A lone phenylalanine is the only aromatic residue in this binding site on small ribosomal subunit protein uS5 from a Chloroflexota bacterium. Around it lie strands rich in valine and arginine, some loops, and one face of a helix.

Target sequence: MGGGRYSSGERSELADRVVRVNRVAKVVKGGRKFSFSALIVVGDMNGRVGAGIGKAREVTEAIRKGMEVAKRNMITVPMVGTTIPHEVRLKWGAARIMLKPAAPGTGVISGGAMRAVIETAGIKDILTKSHGTNNPINTVRATLAALQQLKTAQQVAELRGKDMEQMVGKRLAAAYSQSSPQGGGGAEGAGVAAPAAGGARG

Starting design, an 86-residue minibinder: SKGEYKKVYKLLKELGKYLEKQEDLSEEVMELLLAIAQLMYSIKTNGYGVHPETKKAMKKLMDKMKKFKDPKIKKVYKFLEKVYNQ

The predicted pose of the binder on its target:
């Protein structure tokens, strides 16, 4: 159990997690020297999260450095209530991950390293899957990359408005809207019937 | 006092070196090392004195230390408890 994800001082405080510490021995004249790497996730539990790797001869310095890197590399995650705005599928090296919005009360359905990122970002309800790697560094990086692909509701609305104006002008927009199979339930049979074939883009 | 926080810093550095040499860095040990590093950083950046952030980090570390039976961890815990309650 990670513990202490929520503090009484909400967005004024940062939460952090150690995802992994590796000890690396280097053979030199006179014996062995150790170095450490630490993978740290830092977030404000309110849509900001970052990760960093620190390296040092002492583990506490590696962790400190990782925290500093994580703080400098924080991203902003668009959220809708307690969940994410839309589904994301991402390939990152050997990692294949999927993030899906979930209803309030679902909880964070996620494995270890991915969970550290998601919970520290403040996402409370989400469905995830992860395949193709056991490397927590790649998993954390892939999760952050996937979260960066999220678009806010405002961004989606702006893109839709801009696309309509650019393509056809106002007079023709209604005609194209009726002929577009892209609408939600309107093209329900056709779109849903072949969703697996569409996945071949990755 | 400033002298006590300097001693805390030294004890935490020694404890960190002790823990990092253990054969197996369990998740619980890694979380303890994180809390140690956070307190050391807070002490140094806040001038080895009383500070709300430092006391919060100290309490967090103390709570995590309670889960361990290791005598070296317990010894450091008792000194932290003394400093914290001042």
């Amino acid at each position: 159990m990670g513990g202490g994800r929520y503090s009484s001082g909400e967005r004024s405080e940062l939460a952090d997690r150690v995802v992994r510490v590796n000890r690396v021995a280097k053979v030199v004249k006179g014996g062995r020297k150790f170095s450490f790497s630490a993978l740290i996730v830092v977030g404000d539990m309110n849509g900001r999260v970052g990760a960093g790797i620190g390296k040092a001869r002492e583990v506490t310095e590696a962790i400190r450095k990782g925290m500093e890197v994580a703080k400098r590399n924080m991203i902003t995650v668009p959220m809708v209530g307690t969940t994410i705005p839309h589904e994301v599928r991402l390939k990152w090296g050997a990692a294949r991950i999927m993030l899906k919005p979930a209803a309030p009360g679902t909880g964070v359905i996620s494995g270890g390293a991915m969970r550290a990122v998601i919970e520290t970002a403040g996402i409370k309800d989400i469905l995830t899957k992860s395949h193709g790697t056991n490397n927590p560094i790649n998993t954390v990086r892939a999760t952050l990359a996937a979260l960066q692909q999220l678009k806010t509701a405002q961004q989606v609305a702006e893109l839709r408005g801009k696309d309509m104006e650019q393509m056809v002008g106002k007079r023709l927009a209604a005609a194209y809207s009726q002929s577009s199979p892209q609408g939600g339930g309107g093209a329900e049979g056709a779109g849903v019937a072949a969703p697996a074939a569409g996945g071949a883009r990755g | 006092s400033k002298g006590e926080y300097k001693k805390v810093y030294k004890l935490l550095k020694e404890l960190g070196k002790y823990l990092e040499k253990q054969e197996d860095l369990s998740e619980e040990v890694m979380e303890l090392l994180l809390a140690i590093a956070q307190l050391m950083y807070s002490i140094k950046t806040n001038g080895y004195g009383v500070h709300p952030e430092t006391k919060k980090a100290m309490k967090k570390l103390m709570d995590k230390m309670k889960k361990f039976k290791d005598p070296k961890i317990k010894k450091v815990y008792k000194f932290l408890e003394k400093v914290y309650n001042q």

Every structure and outcome here is a computed prediction, and nothing has been measured in an assay.

At the start, the binder's first helix lies by that phenylalanine, target Phe36, and by target Arg23, Glu58 and Val59. Its second helix spans the target strand around Val18 and the target helix from Val59 to Met67. Each mutant is built from the current lead, the best design so far, and compared with it. Mutations are always in the binder, and target residues are labelled as such.

We begin with p.Glu31Gln in the second helix, where the glutamate has no lasting contact with the target. Predicted binding is improved, and this mutant becomes the current lead. Gln31 forms a hydrogen bond to the backbone of target Val18. An amide can donate hydrogen bonds as well as accept them, which probably suits a strand's backbone better than a carboxylate does.

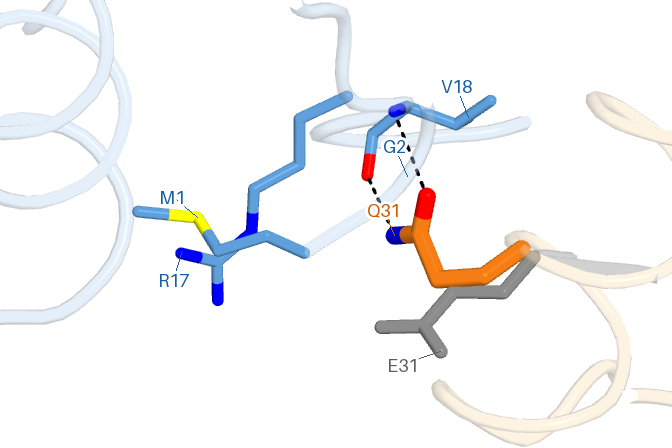
The p.Glu31Gln site near target Arg17 and Val18, with the old side chain gray, the new one orange and target residues blue. Here and below, any dashes link polar atoms that lie close in one sampled model; some don't hold up in repeat predictions, and the text doesn't count them.

The next mutant combines p.Tyr41Val and p.Lys60Trp. Tyr41, in the second helix, rests against target Arg64, while Lys60, in the third, only grazes target Gly2, Gly3 and Asp16. The predicted effect is strongly negative. No reliable bound arrangement emerges. Valine may be too short to replace a ring lying along the arginine, but the tryptophan could also be responsible.

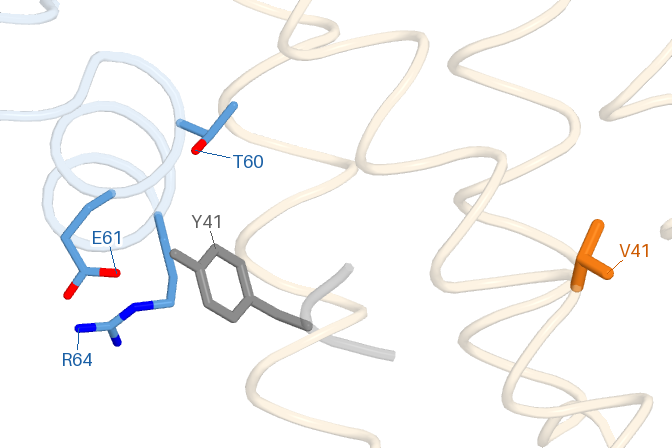
The p.Tyr41Val change, overlaid on the lead's pose beside target Thr60, Glu61 and Arg64.

Now take p.Leu33Glu with p.Tyr41Ala, replacing second-helix residues that touch target Val59 and Arg64, respectively. Predicted binding is greatly reduced, and the binder cannot be placed with confidence. A charge beside a valine and the loss of an aromatic surface are both plausible costs, which this mutant cannot separate.

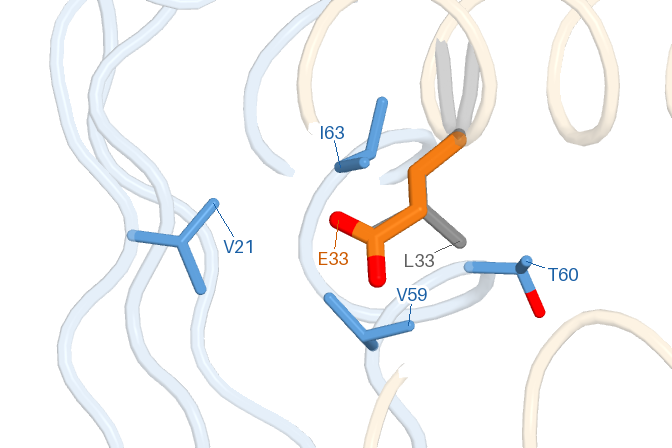
The p.Leu33Glu change, overlaid on the lead's pose near target Val21, Val59 and Ile63.

In p.Gly16Gln with p.Lys64Trp, the first-helix glycine lightly brushes target Val59 and Thr60, and the third-helix lysine has no stable partner on the target. This mutant is far inferior by the score. Gln16 now presses against both target residues, Trp64 stays unengaged, and binder Lys17 loses its packing against target Glu58. Crowding at position 16 is one possible reading, though the tryptophan is not ruled out.

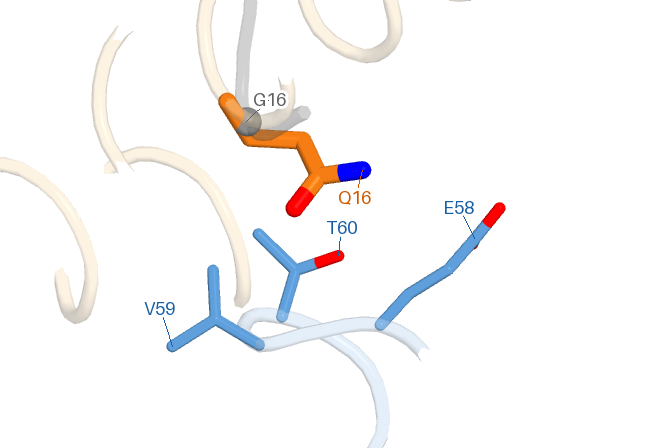
Binder p.Gly16Gln beside target Glu58, Val59 and Thr60.

Consider p.Gln31Val together with p.Leu33Thr. Gln31 bonds to the backbone of target Val18, and Leu33 leans on target Val59. The pair is predicted to be very harmful, leaving the bound geometry uncertain. A valine side chain cannot make that hydrogen bond, and both new residues are beta-branched, which may unsettle the second helix.

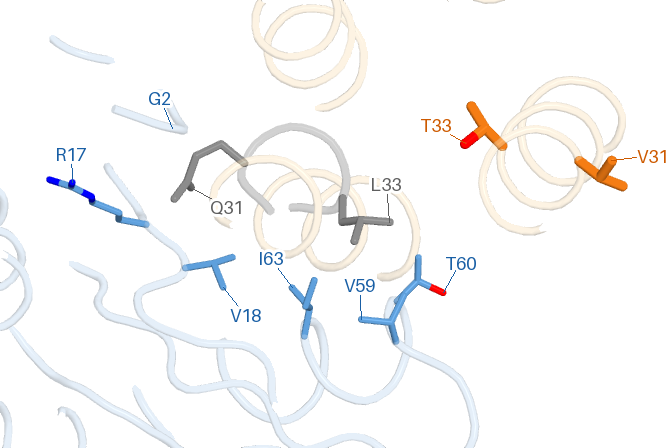
Both p.Gln31Val and p.Leu33Thr, overlaid on the lead's pose near target Val18 and Val59.

The mutations p.Glu20Gln and p.Lys21Arg alter neighbors in the first helix. Glu20 lies against target Phe36 and Val59, hydrogen-bonds to the latter's backbone, and uses its own backbone to bond with target Arg23, which Lys21 only skims in the current lead. Predicted binding is sharply reduced. Gln20 keeps those bonds and adds one to the backbone of target Arg57, but the binder shifts. Its Leu25 leaves target Val21, and its Met30 and Gln31 lose target Val18. A local gain seems to be outweighed by losses along the strand.

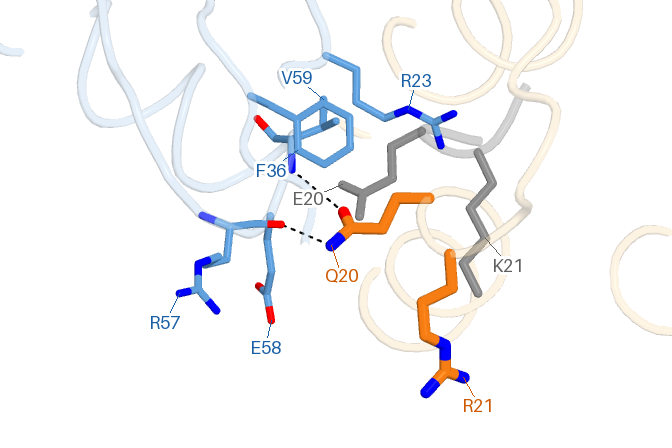
Binder p.Glu20Gln and p.Lys21Arg with target Arg23, Phe36, Arg57 and Val59.

Next come p.Ala37Thr and p.Lys56Arg. Ala37, in the second helix, sits against target Thr60 and Ile63, while Lys56, in the third, has no persistent target contact in the current lead. The predicted effect is positive, and both mutations join Gln31 in the new lead. Thr37 keeps alanine's contacts and also reaches target Arg64, whereas Arg56 finds no steady partner. Fuller packing at position 37 is the likelier explanation, although neither mutation is tested alone.

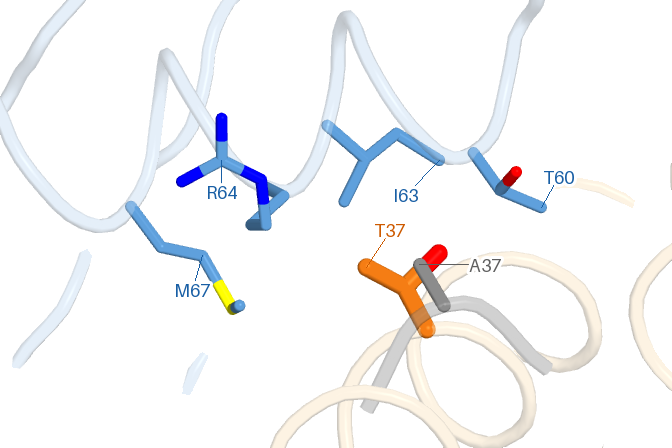
Binder p.Ala37Thr facing target Thr60, Ile63, Arg64 and Met67.

With p.Glu27Leu we replace a second-helix glutamate that forms a salt bridge to target Arg17. Predicted binding is essentially unchanged, and the lead keeps Glu27. Leucine gives up the bridge and makes only glancing contact with target Val18. The ion pair may be worth little, as is common where water competes for charges.

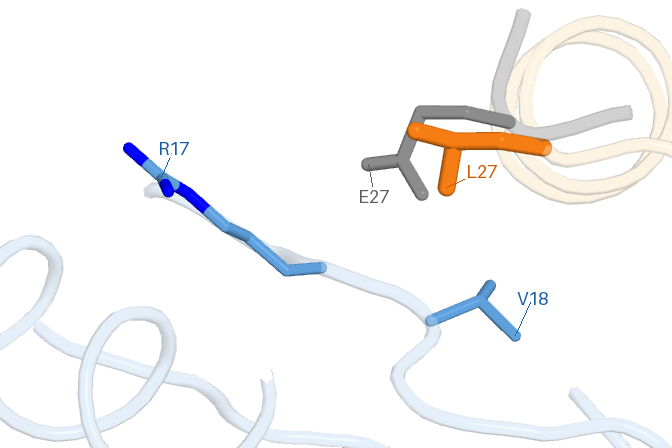
Binder p.Glu27Leu next to target Arg17 and Val18.

Another mutant pairs p.Glu20His with p.Glu53Gln. Glu20 has its packing and hydrogen bonds around target Arg23, Phe36 and Val59, while third-helix Glu53 has no regular target partner. By the score, the result is much inferior. His20 still touches target Phe36 and Val59, but the hydrogen bonds disappear and the binder moves; Gln53 remains unengaged. The rigid ring may fit poorly here, though its effect is not isolated.

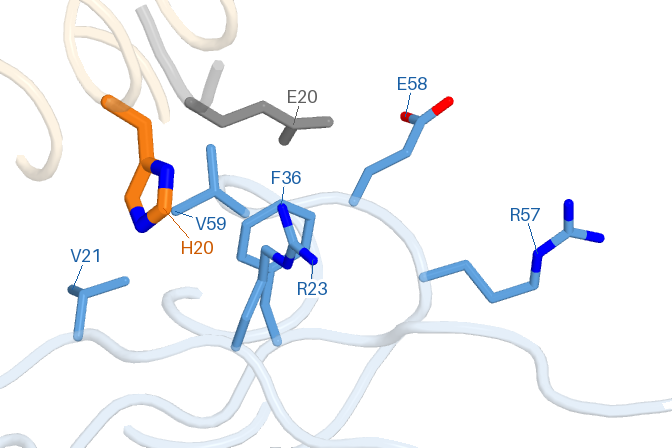
Binder p.Glu20His among target Arg23, Phe36 and Val59.

Two leucines change in p.Leu25Val with p.Leu34Phe. Leu25, in the loop after the first helix, contacts target Val21, and Leu34, in the second helix, nestles among target Asp16, Arg17, Val18 and Met67. Together the mutations are predicted to be highly harmful. Val25 loses its hold, while Phe34 trades target Arg17 for target Ile40 and Ile63. Shorter reach, excess bulk or both may be at fault, so touching more residues need not mean fitting better.

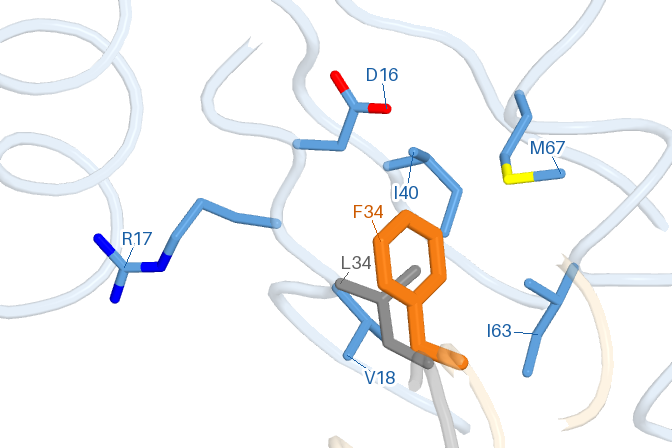
Binder p.Leu34Phe amid target Asp16, Val18, Ile40, Ile63 and Met67.

The single mutation p.Glu53Leu changes a third-helix residue with no sustained target contact. It is predicted to be harmless but brings no clear gain, so it is not kept. Leucine does not engage the target either, which probably explains the indifference.

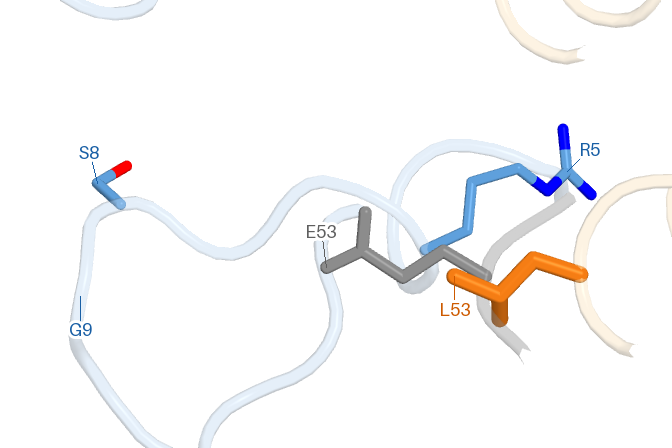
Binder p.Glu53Leu with target Arg5, Ser8 and Gly9.

In p.Thr37Leu, the residue touching target Thr60, Ile63 and Arg64 grows larger. The predicted effect is large and negative. No dependable pose is found, so new contacts cannot be assigned. A space that accepts alanine and threonine may simply be too tight for leucine.

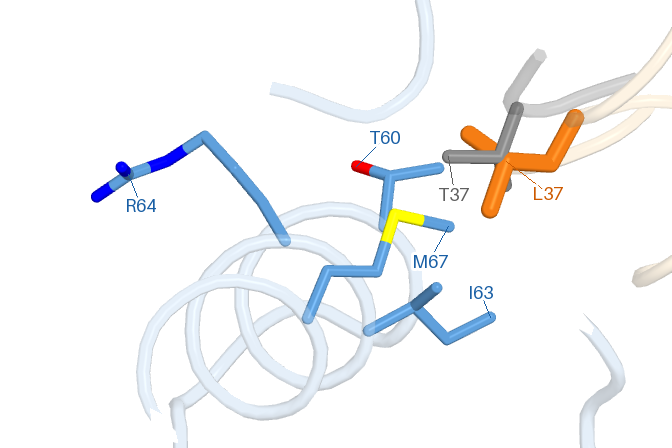
Binder p.Thr37Leu with target Thr60, Ile63, Arg64 and Met67.

Now p.Glu20Asn shortens and neutralizes the residue that contacts target Phe36 and hydrogen-bonds with target Arg23 and Val59. Predicted binding is reduced by a wide margin. Asn20 retains the packing against target Phe36 and Val59 but none of the hydrogen bonds. Its amide may be stranded against a nonpolar surface without a partner.

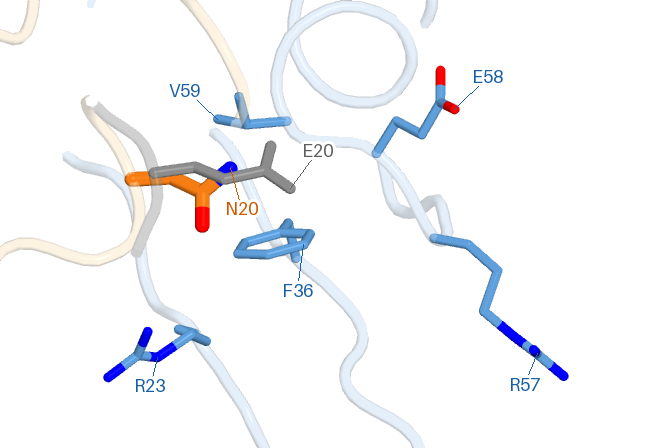
Binder p.Glu20Asn near target Arg23, Phe36 and Val59.

Back in the second helix, p.Ile36Asp accompanies p.Gln38Met. Ile36 just grazes target Thr60, while Gln38 hydrogen-bonds to target Asp16 and lies against target Met67. This combination is far inferior by the score, and its placement on the target is unresolved. Methionine cannot reproduce the amide's bond, and aspartate is a poor helix former, so either could contribute.

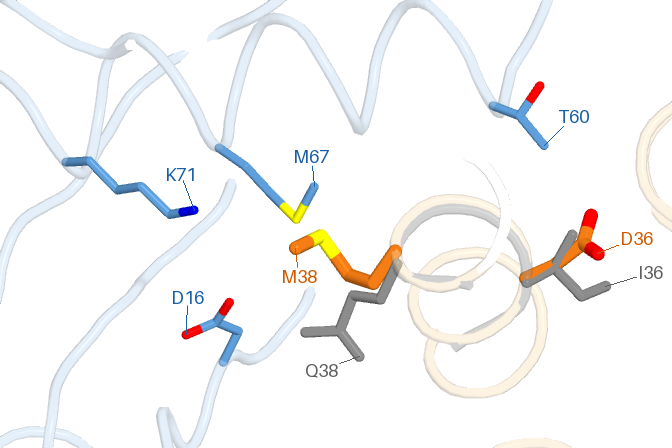
Both p.Gln38Met and p.Ile36Asp, overlaid on the lead's pose by target Asp16, Thr60 and Met67.

The mutation p.Thr37Val swaps a hydroxyl for a methyl group at the contact with target Thr60, Ile63 and Arg64. It is predicted to be very harmful. The binder shifts, Val37 has no stable contact, and binder Gln38, Met40 and Tyr41 lose their packing against the target helix. Valine is about the size of threonine, so bulk alone is an unlikely cause. Perhaps the site tolerates a branched residue only when one branch is polar.

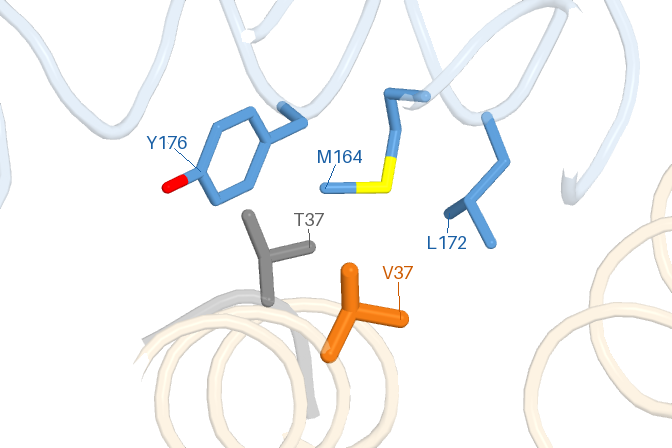
The p.Thr37Val site, with the old binder overlaid on the new pose near target Met164, Leu172 and Tyr176.

With p.Glu20Ala, only a methyl side chain remains on the residue that engages target Arg23, Phe36 and Val59. Predicted binding is about unchanged, and the lead retains Glu20. Ala20 still touches target Phe36 and Val59, without the hydrogen bonds. Losing those bonds therefore cannot by itself explain the asparagine or histidine mutants. More likely, an ill-fitting polar group costs more here than having none.

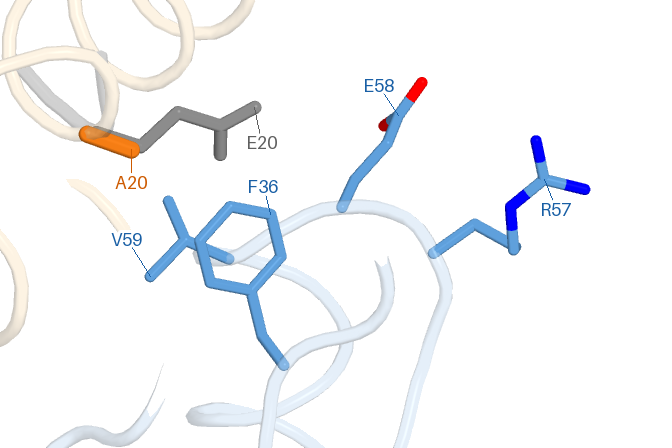
Binder p.Glu20Ala beside target Phe36, Arg57, Glu58 and Val59.

In the third helix, p.Glu53Ala and p.Lys60Glu change residues that have no steady hold on the target in the current lead. The predicted effect is negative. Neither replacement engages the target, so the contacts do not explain this result.

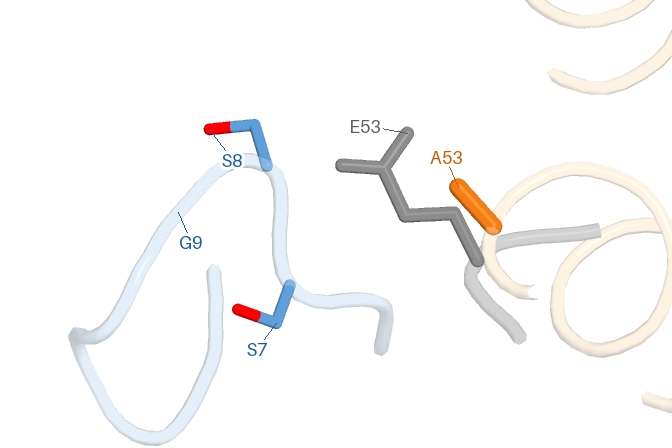
Binder p.Glu53Ala with target Ser7, Ser8 and Gly9.

Consider p.Met40Phe, at a second-helix methionine that rests on target Thr60. Predicted binding is greatly reduced, and no trustworthy pose results. A flexible methionine can presumably mold itself to the target helix in a way that a rigid ring cannot.

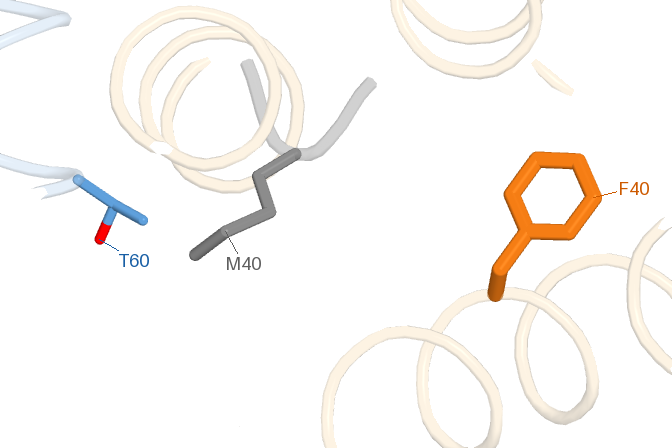
The p.Met40Phe change, overlaid on the lead's pose at target Thr60.

The best design overall carries p.Glu31Gln, p.Ala37Thr and p.Lys56Arg. It is far superior to the start by the score, and its interface is predicted with confidence.

Final sequence: SKGEYKKVYKLLKELGKYLEKQEDLSEEVMQLLLAITQLMYSIKTNGYGVHPETKRAMKKLMDKMKKFKDPKIKKVYKFLEKVYNQ

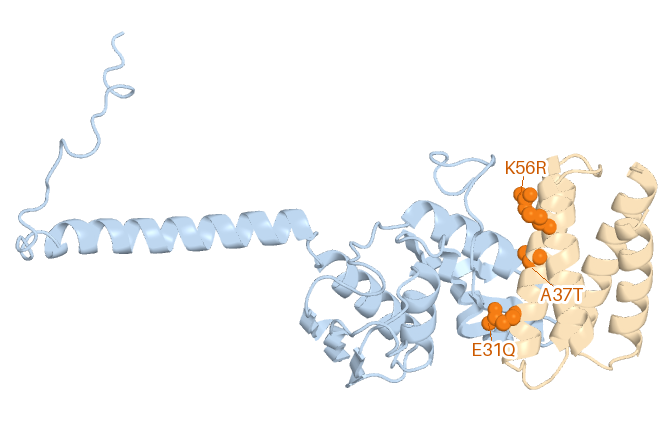
The whole final complex, with the target pale blue, the binder pale orange and side chains that differ from the start as orange spheres.

Against this target, the predictions favor a binder whose second helix fits closely across both strand and helix. On the strand side, they favor glutamine at binder position 31, bonding to the backbone of target Val18, with aliphatic Leu25, Met30 and Leu34 covering the patch around target Val18 and Val21. Facing the target helix, they favor a small residue at binder position 37, threonine in the best design, and strongly disfavor leucine or valine. Around it, the binder's nonpolar Leu33, hydrogen-bonding Gln38, flexible Met40 and aromatic Tyr41 appear worth keeping, although of these only Met40 is tested alone.

Beside target Phe36, binder position 20 does about equally well with glutamate or alanine, while mutants bearing asparagine, glutamine or histidine fare much worse. Binder positions 27 and 53 tolerate leucine without benefit. Overall, the predictions argue against extra bulk at close contacts, polar groups left without partners, and changes that pull the binder off either the strand or the helix.